# Changes to a nanobody against a Cytophagales response regulatory domain

The starting design is a nanobody modelled against a response regulatory domain-containing protein from Cytophagales, which it meets mainly through CDR2 and CDR3.

Target: MADTKTILIAEDSSVILNLTKKILELQNYKIVTAKNGREVLNQVEKQKIDAILMDLNIPIKNGMDCTREIRNHENKEIAGVPIIAVTGNANNYTMEEFKEAGINAYLPKPLDFDMLVQTVKQYVS

Starting nanobody: QVQLVESGGGLVQAGGSLRLSCTASGRTSSLVVIAWFRQAPGKERDRVSAITGMFSNTWYHDSVKGRFTISRDNAKNTVYLQMNSLKPEDTAVYYCAAYESSPNSITVKYAYWGQGTQVTVSS

Predicted starting complex, target first:
Amino acid sequence: MADTKTILIAEDSSVILNLTKKILELQNYKIVTAKNGREVLNQVEKQKIDAILMDLNIPIKNGMDCTREIRNHENKEIAGVPIIAVTGNANNYTMEEFKEAGINAYLPKPLDFDMLVQTVKQYVS
Amino acid sequence: QVQLVESGGGLVQAGGSLRLSCTASGRTSSLVVIAWFRQAPGKERDRVSAITGMFSNTWYHDSVKGRFTISRDNAKNTVYLQMNSLKPEDTAVYYCAAYESSPNSITVKYAYWGQGTQVTVSS
Repeated sequence: MADTKTILIAEDSSVILNLTKKILELQNYKIVTAKNGREVLNQVEKQKIDAILMDLNIPIKNGMDCTREIRNHENKEIAGVPIIAVTGNANNYTMEEFKEAGINAYLPKPLDFDMLVQTVKQYVS
Repeated sequence: QVQLVESGGGLVQAGGSLRLSCTASGRTSSLVVIAWFRQAPGKERDRVSAITGMFSNTWYHDSVKGRFTISRDNAKNTVYLQMNSLKPEDTAVYYCAAYESSPNSITVKYAYWGQGTQVTVSS
């Protein structure tokens, strides 16, 4: 039985979110969206998420803090979910900060959609 | 600003190998993606491979997947393209290009380009 993979896109820009959603839907993923960090945490509780595209600059709870909270979750499937950081401010972060928070991969803004598709496939396979 | 300089091009027989180097100098910490492009005579410039600065996430065009490998040496500010099993169709001028992070842009634009290095693959 083929399983449809579910990708959570955490992004507060409607333009970027809609473009990213369309690209990934063409790859036959189910898309769940969140516009702030509280919505991210709600969605990982509500349903199985196979990977998260986490914009680090989302309101209420930023993407780094969301990642840390997910990694501390009692449910190991939730705590282990692949998290791909997305940021337009890469110079604000070090590799060590990403690893300490539990980030698995990184895609800079502006998003290269070829690299996006390939990176998501790597983590949900 | 940023300068990109390619090296390692040349003439090689089909089935052979070459390694291209792209060395970046100047304000290089702002570069988030470095890529190799190629342009054959009469054709459009196509992206061959790309690599990110952090996590070294890579991308390959289908026509080179399995034959070409992109890698980087951060200490030398250098990106390499190892080209194996070369074909006459790989004949082109190869360009290194890079772009910076932008929080507000939705369009990828390669702002920095090298002058190119010729690769010629003879049958």

Numbering is sequential along each chain, without an antibody scheme. In CDR2, M54 and F55 cover a hydrophobic patch around target M95, F98 and Y106, while W59 lies against the helix bearing target D114, M115 and Q118. CDR3 meets the target loops around G88 and P110, and framework R47 forms salt bridges with target D112 and D114. All structures and effects on binding are computed rather than measured.

## 1. N57T

N57T is predicted to improve binding and gives the new incumbent. In CDR2, the asparagine only grazes target Y106, L107, M115 and T119, whereas threonine hydrogen-bonds to the backbone of Y106, a strand residue. A small hydroxyl side chain may fit here better than the longer amide.

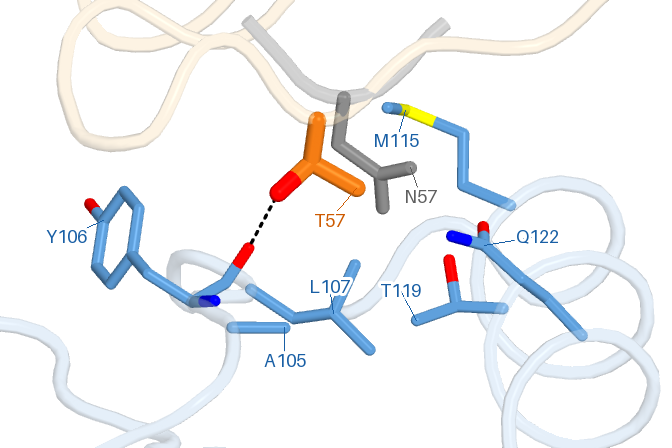
N57T beside target Y106, L107 and T119, with the old side chain gray, the new one orange and target residues blue. Dashes in these pictures mark polar contacts in a single prediction; the text follows the consensus of the predictions, so the two can differ.

## 2. F55V, I106L

With F55V and I106L, predicted binding is essentially unchanged, and the incumbent stays. F55 spans target M95, F98 and I103 through Y106, while valine reaches only F98. In CDR3, L106 keeps target I16 but loses L19. The contacts do not explain why these losses cost so little.

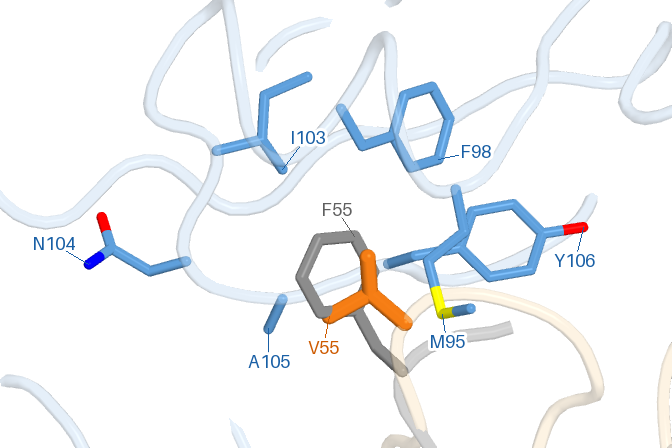
F55V against target M95, F98 and I103 through Y106.

## 3. S29Q

S29Q leaves computed binding about level and is not kept. Both serine and glutamine merely brush target N91, suggesting that this CDR1 side chain contributes little.

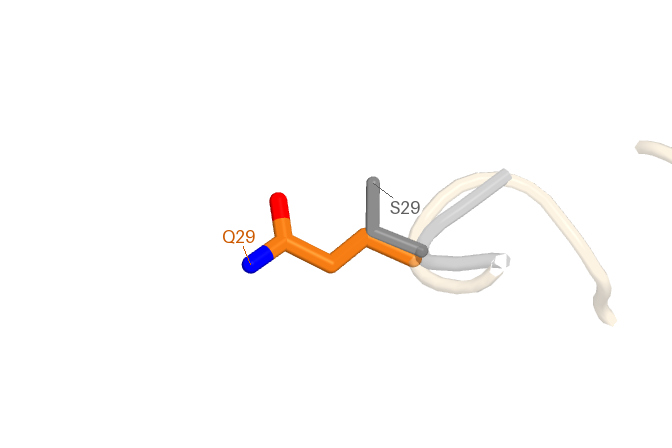
S29Q, with no target residue near enough to draw.

## 4. A50M, V108K

A50M with V108K makes a poorer predicted binder and is dropped. Alanine scarcely reaches target M115, whereas M50 rests against it and D112. K108 keeps valine's contacts with target P110 and D112 and adds a salt bridge to the latter. Crowding, or the cost of stripping water from charged groups, may outweigh these gains.

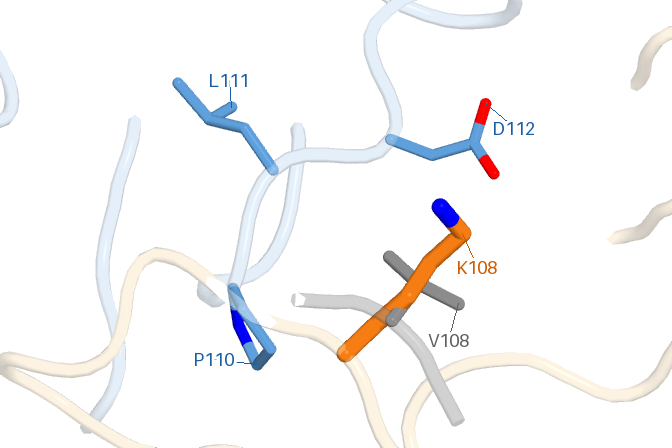
V108K near target P110, L111 and D112.

## 5. V33I, T52V

Computed binding goes down with V33I and T52V, so neither is kept. Binder position 33 still touches target P108. V52 retains target Y106 and P108 and adds M115, but binder R47 loses its salt bridge to target D114. That loss or the missing threonine hydroxyl could contribute.

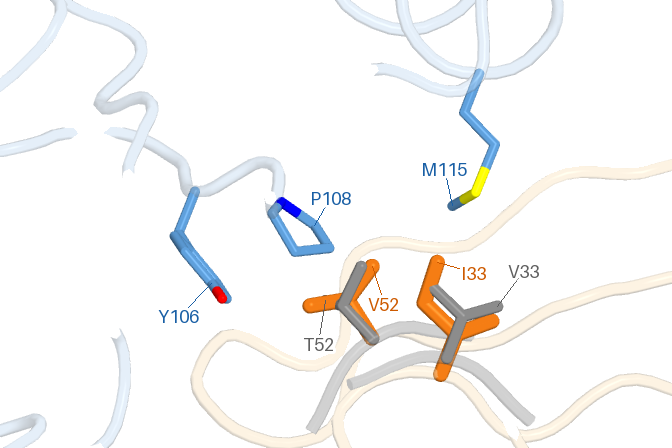
T52V and V33I beside target Y106, P108 and M115.

## 6. V32L, V108F

V32L and V108F together are expected to reduce affinity, and the incumbent stands. L32 loses valine's contact with target P108. F108 adds target L111 to P110 and D112, while binder Y99 loses P110. The larger side chains may disturb how the binder sits on these prolines.

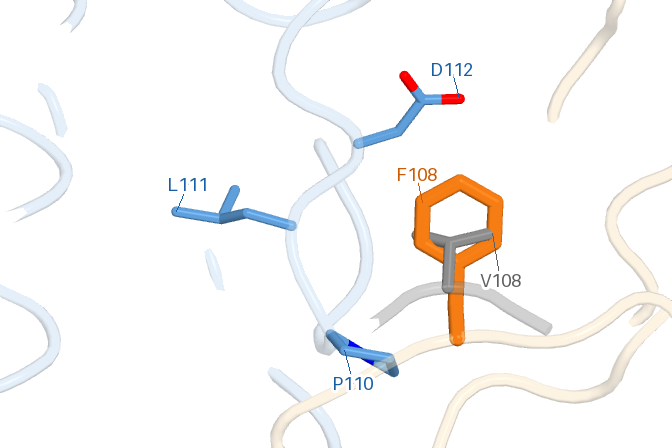
V108F alongside target P110, L111 and D112.

## 7. S30G, G53T, Y99W, S101A

The design with S30G, G53T, Y99W and S101A is a better predicted binder and becomes the incumbent. Where Y99 meets target P110, the broader tryptophan also covers P108 and D112. A101 gives up serine's hydrogen bonds to the backbone of target G88 and K109. G30 skims target N91, and position 53 still has no steady contact. Extra aromatic surface against the prolines is a plausible benefit, but no change is isolated.

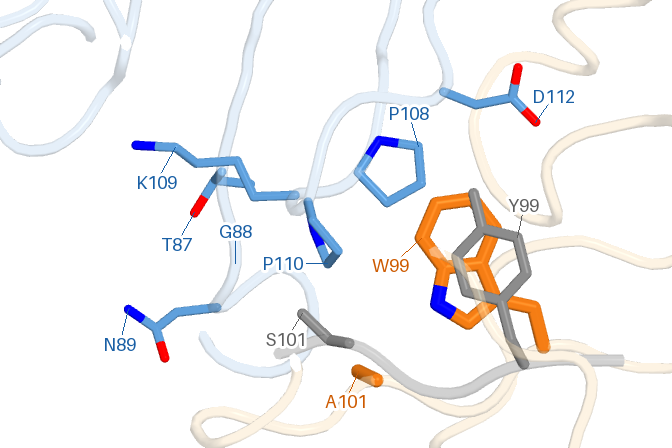
Y99W and S101A near target G88, P108, K109, P110 and D112.

## 8. T57S, S105A

T57S and S105A make little difference to predicted binding and are set aside. S57 only brushes target Y106, losing the backbone hydrogen bond, and A105 loses serine's faint contact with target P110. Either that bond is dispensable or gains elsewhere compensate, including a salt bridge from binder K109 to target D112.

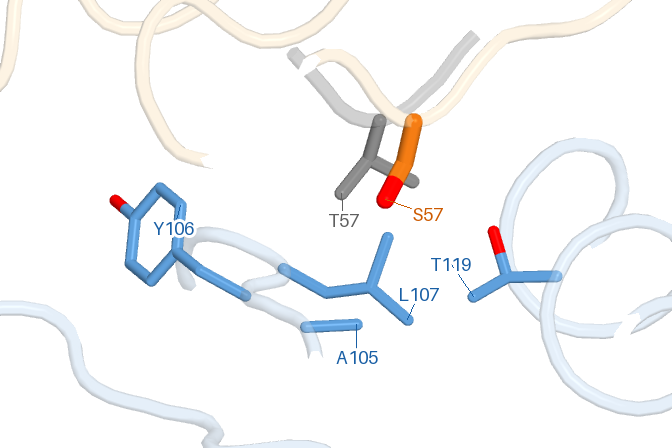
T57S beside target A105, Y106, L107 and T119.

## 9. F55H

F55H is predicted to impair binding severely and is rejected. The pose shifts: histidine leaves target M95 and F98, lies against A105, Y106 and Y123, and hydrogen-bonds to T119. Binder T57 and Y60 lose their hydrogen bonds to target Y106 and Q118, respectively. The more polar ring probably suits the hydrophobic patch poorly.

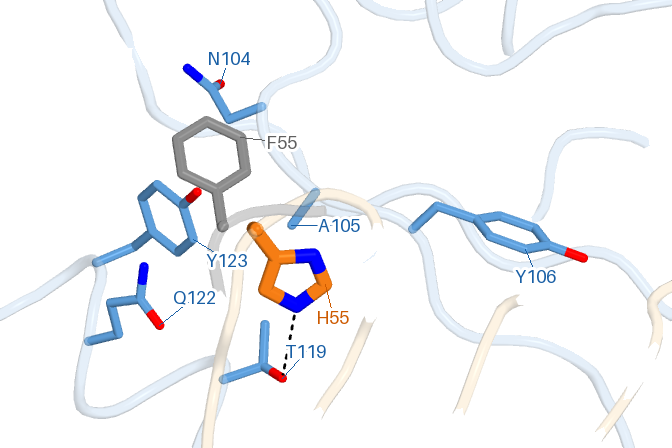
F55H, with the old binder laid onto the new pose, near target Y106, T119, Q122 and Y123.

## 10. V32A, V33I, W99N, I106G

Computed binding holds roughly steady with V32A, V33I, W99N and I106G, leaving the incumbent in place. N99 loses tryptophan's contacts with target P108, P110 and D112. A32 keeps target P108, I33 adds M115, and binder position 106 remains marginal. New CDR3 contacts, including a backbone hydrogen bond between binder S102 and target K109, may offset the missing ring.

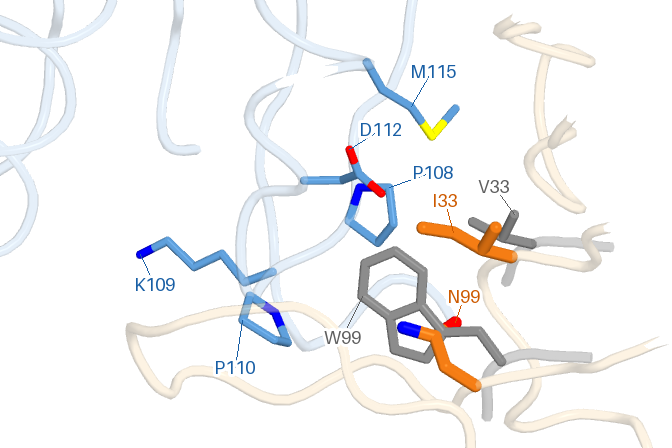
V33I and W99N near target P108, P110, D112 and M115.

## 11. S29N, A50F, T52Y, A101Y

With S29N, A50F, T52Y and A101Y, predicted binding is sharply reduced, and all are discarded. No reliable pose emerges, so new contacts cannot be assigned. In the incumbent, A50 and T52 already touch target M115 and Y106, respectively, and may have no room for aromatic rings.

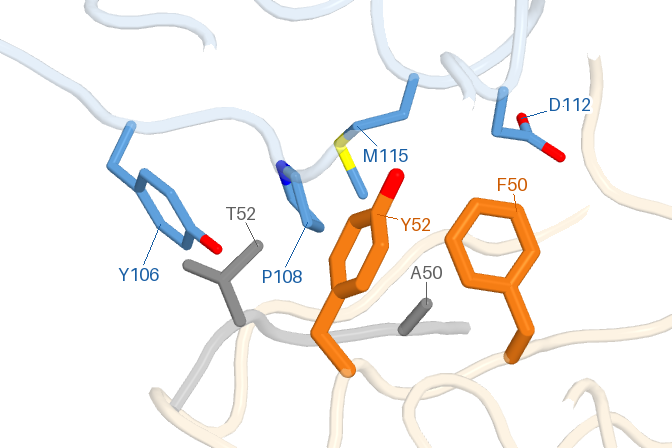
T52Y and A50F with target Y106, P108, D112 and M115.

## 12. V32Y, M54V, F55M, T107M

V32Y, M54V, F55M and T107M yield a comparable predicted binder and are not carried forward. V54 loses target M95, and M55 covers less of the hydrophobic patch than phenylalanine. Y32 adds hydrogen bonds to the backbone of target G88 and A90, perhaps balancing those losses. Binder position 107 still only grazes target P110.

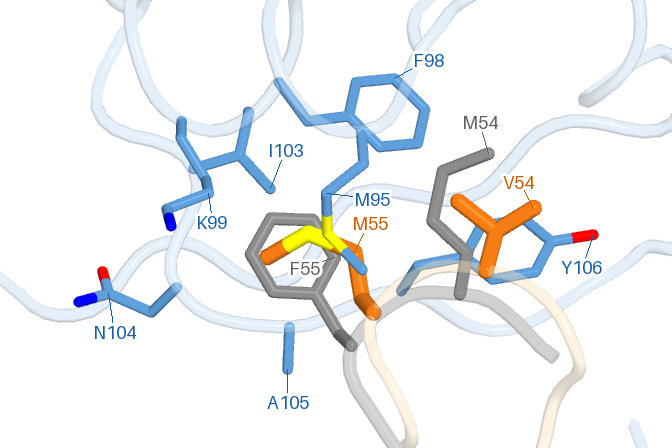
F55M and M54V against target M95, F98, I103 and Y106.

## 13. V32A, M54F

V32A with M54F is expected to enhance affinity, and both join the incumbent. F54 retains methionine's contacts with target M95, F98 and Y106 and extends to A90, Y93 and T94. A32 still meets target P108, and binder R47 regains its salt bridge to target D114. The ring plausibly fills the patch more fully, although its effect is not separated from that of V32A.

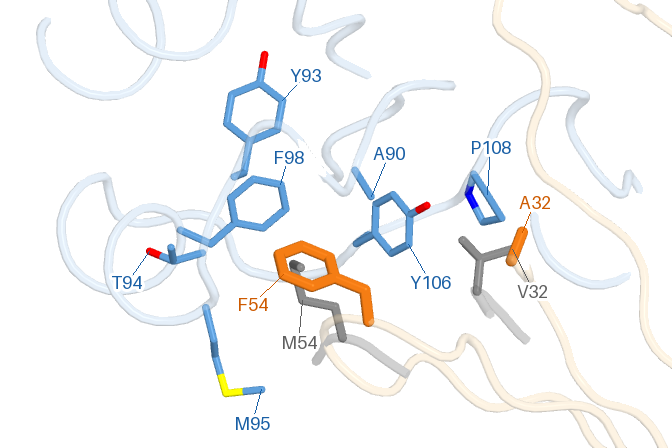
M54F and V32A among target Y93, M95, F98, Y106 and P108.

## 14. F55L, S105D

F55L and S105D lower computed binding and are dropped. Leucine keeps most of phenylalanine's contacts but loses target I103, while D105, like serine, touches target P110. Because valine and methionine are tolerated at binder position 55 in other combinations, the added charge may be responsible, though the contacts do not settle this.

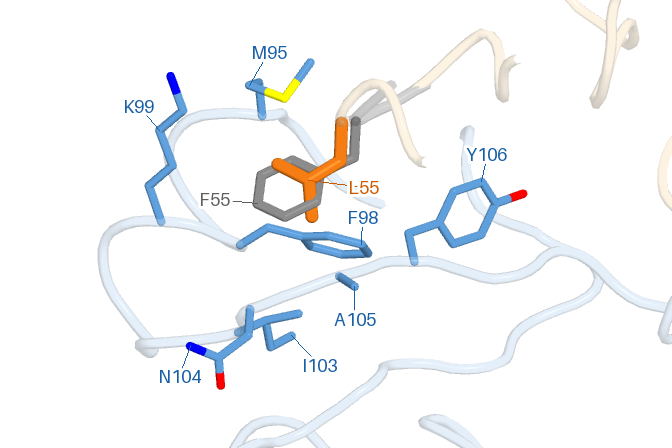
F55L beside target M95, F98, I103 and Y106.

## 15. G30S, T57P

G30S with T57P is a poorer predicted binder, so the incumbent remains. S30 gains only a faint contact with target N91. Proline lies against target L107 and T119 but cannot donate threonine's hydrogen bond to Y106. Binder S56 gains a backbone bond to that residue, while F54 loses target Y93, suggesting an unfavorable adjustment of CDR2.

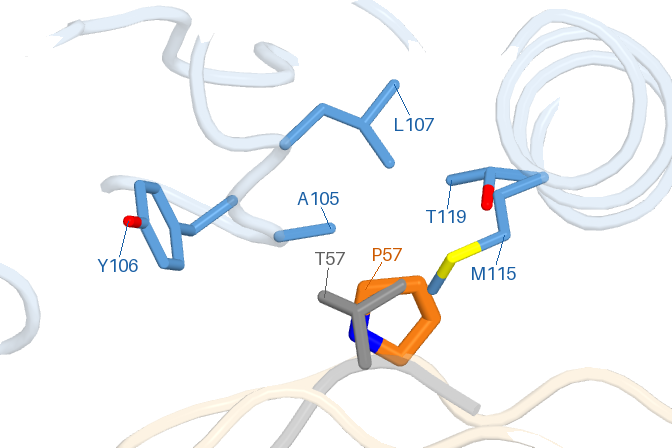
T57P near target Y106, L107 and T119.

## The final design

The best design comes from step 13 and carries S30G, V32A, G53T, M54F, N57T, Y99W and S101A. It is a far better predicted binder than the start, with a confidently modelled interface.

Final nanobody: QVQLVESGGGLVQAGGSLRLSCTASGRTSGLAVIAWFRQAPGKERDRVSAITTFFSTTWYHDSVKGRFTISRDNAKNTVYLQMNSLKPEDTAVYYCAAWEASPNSITVKYAYWGQGTQVTVSS

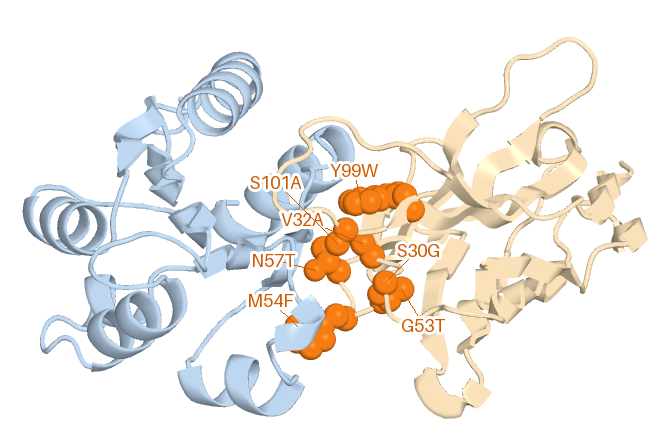
The final complex, with the target pale blue, the binder pale orange and side chains that differ from the start as orange spheres.

## What the target wants

The predictions favor hydrophobic side chains at binder positions 54 and 55, with phenylalanine at both in the best design, over target M95, F98 and Y106. They also favor threonine at binder position 57 beside the target strand, the only gain traced to a single change. Binder W99 suits target P108 and P110, though it is replaceable in combination. Binder W59 lies on the target helix around M115, and R47 pairs with acidic D112 and D114.

The clearest change to avoid is histidine at binder position 55. Combinations with bulky residues at 50 or 108, valine or tyrosine at 52, proline at 57 or aspartate at 105 also reduce predicted binding, in some cases despite added contacts.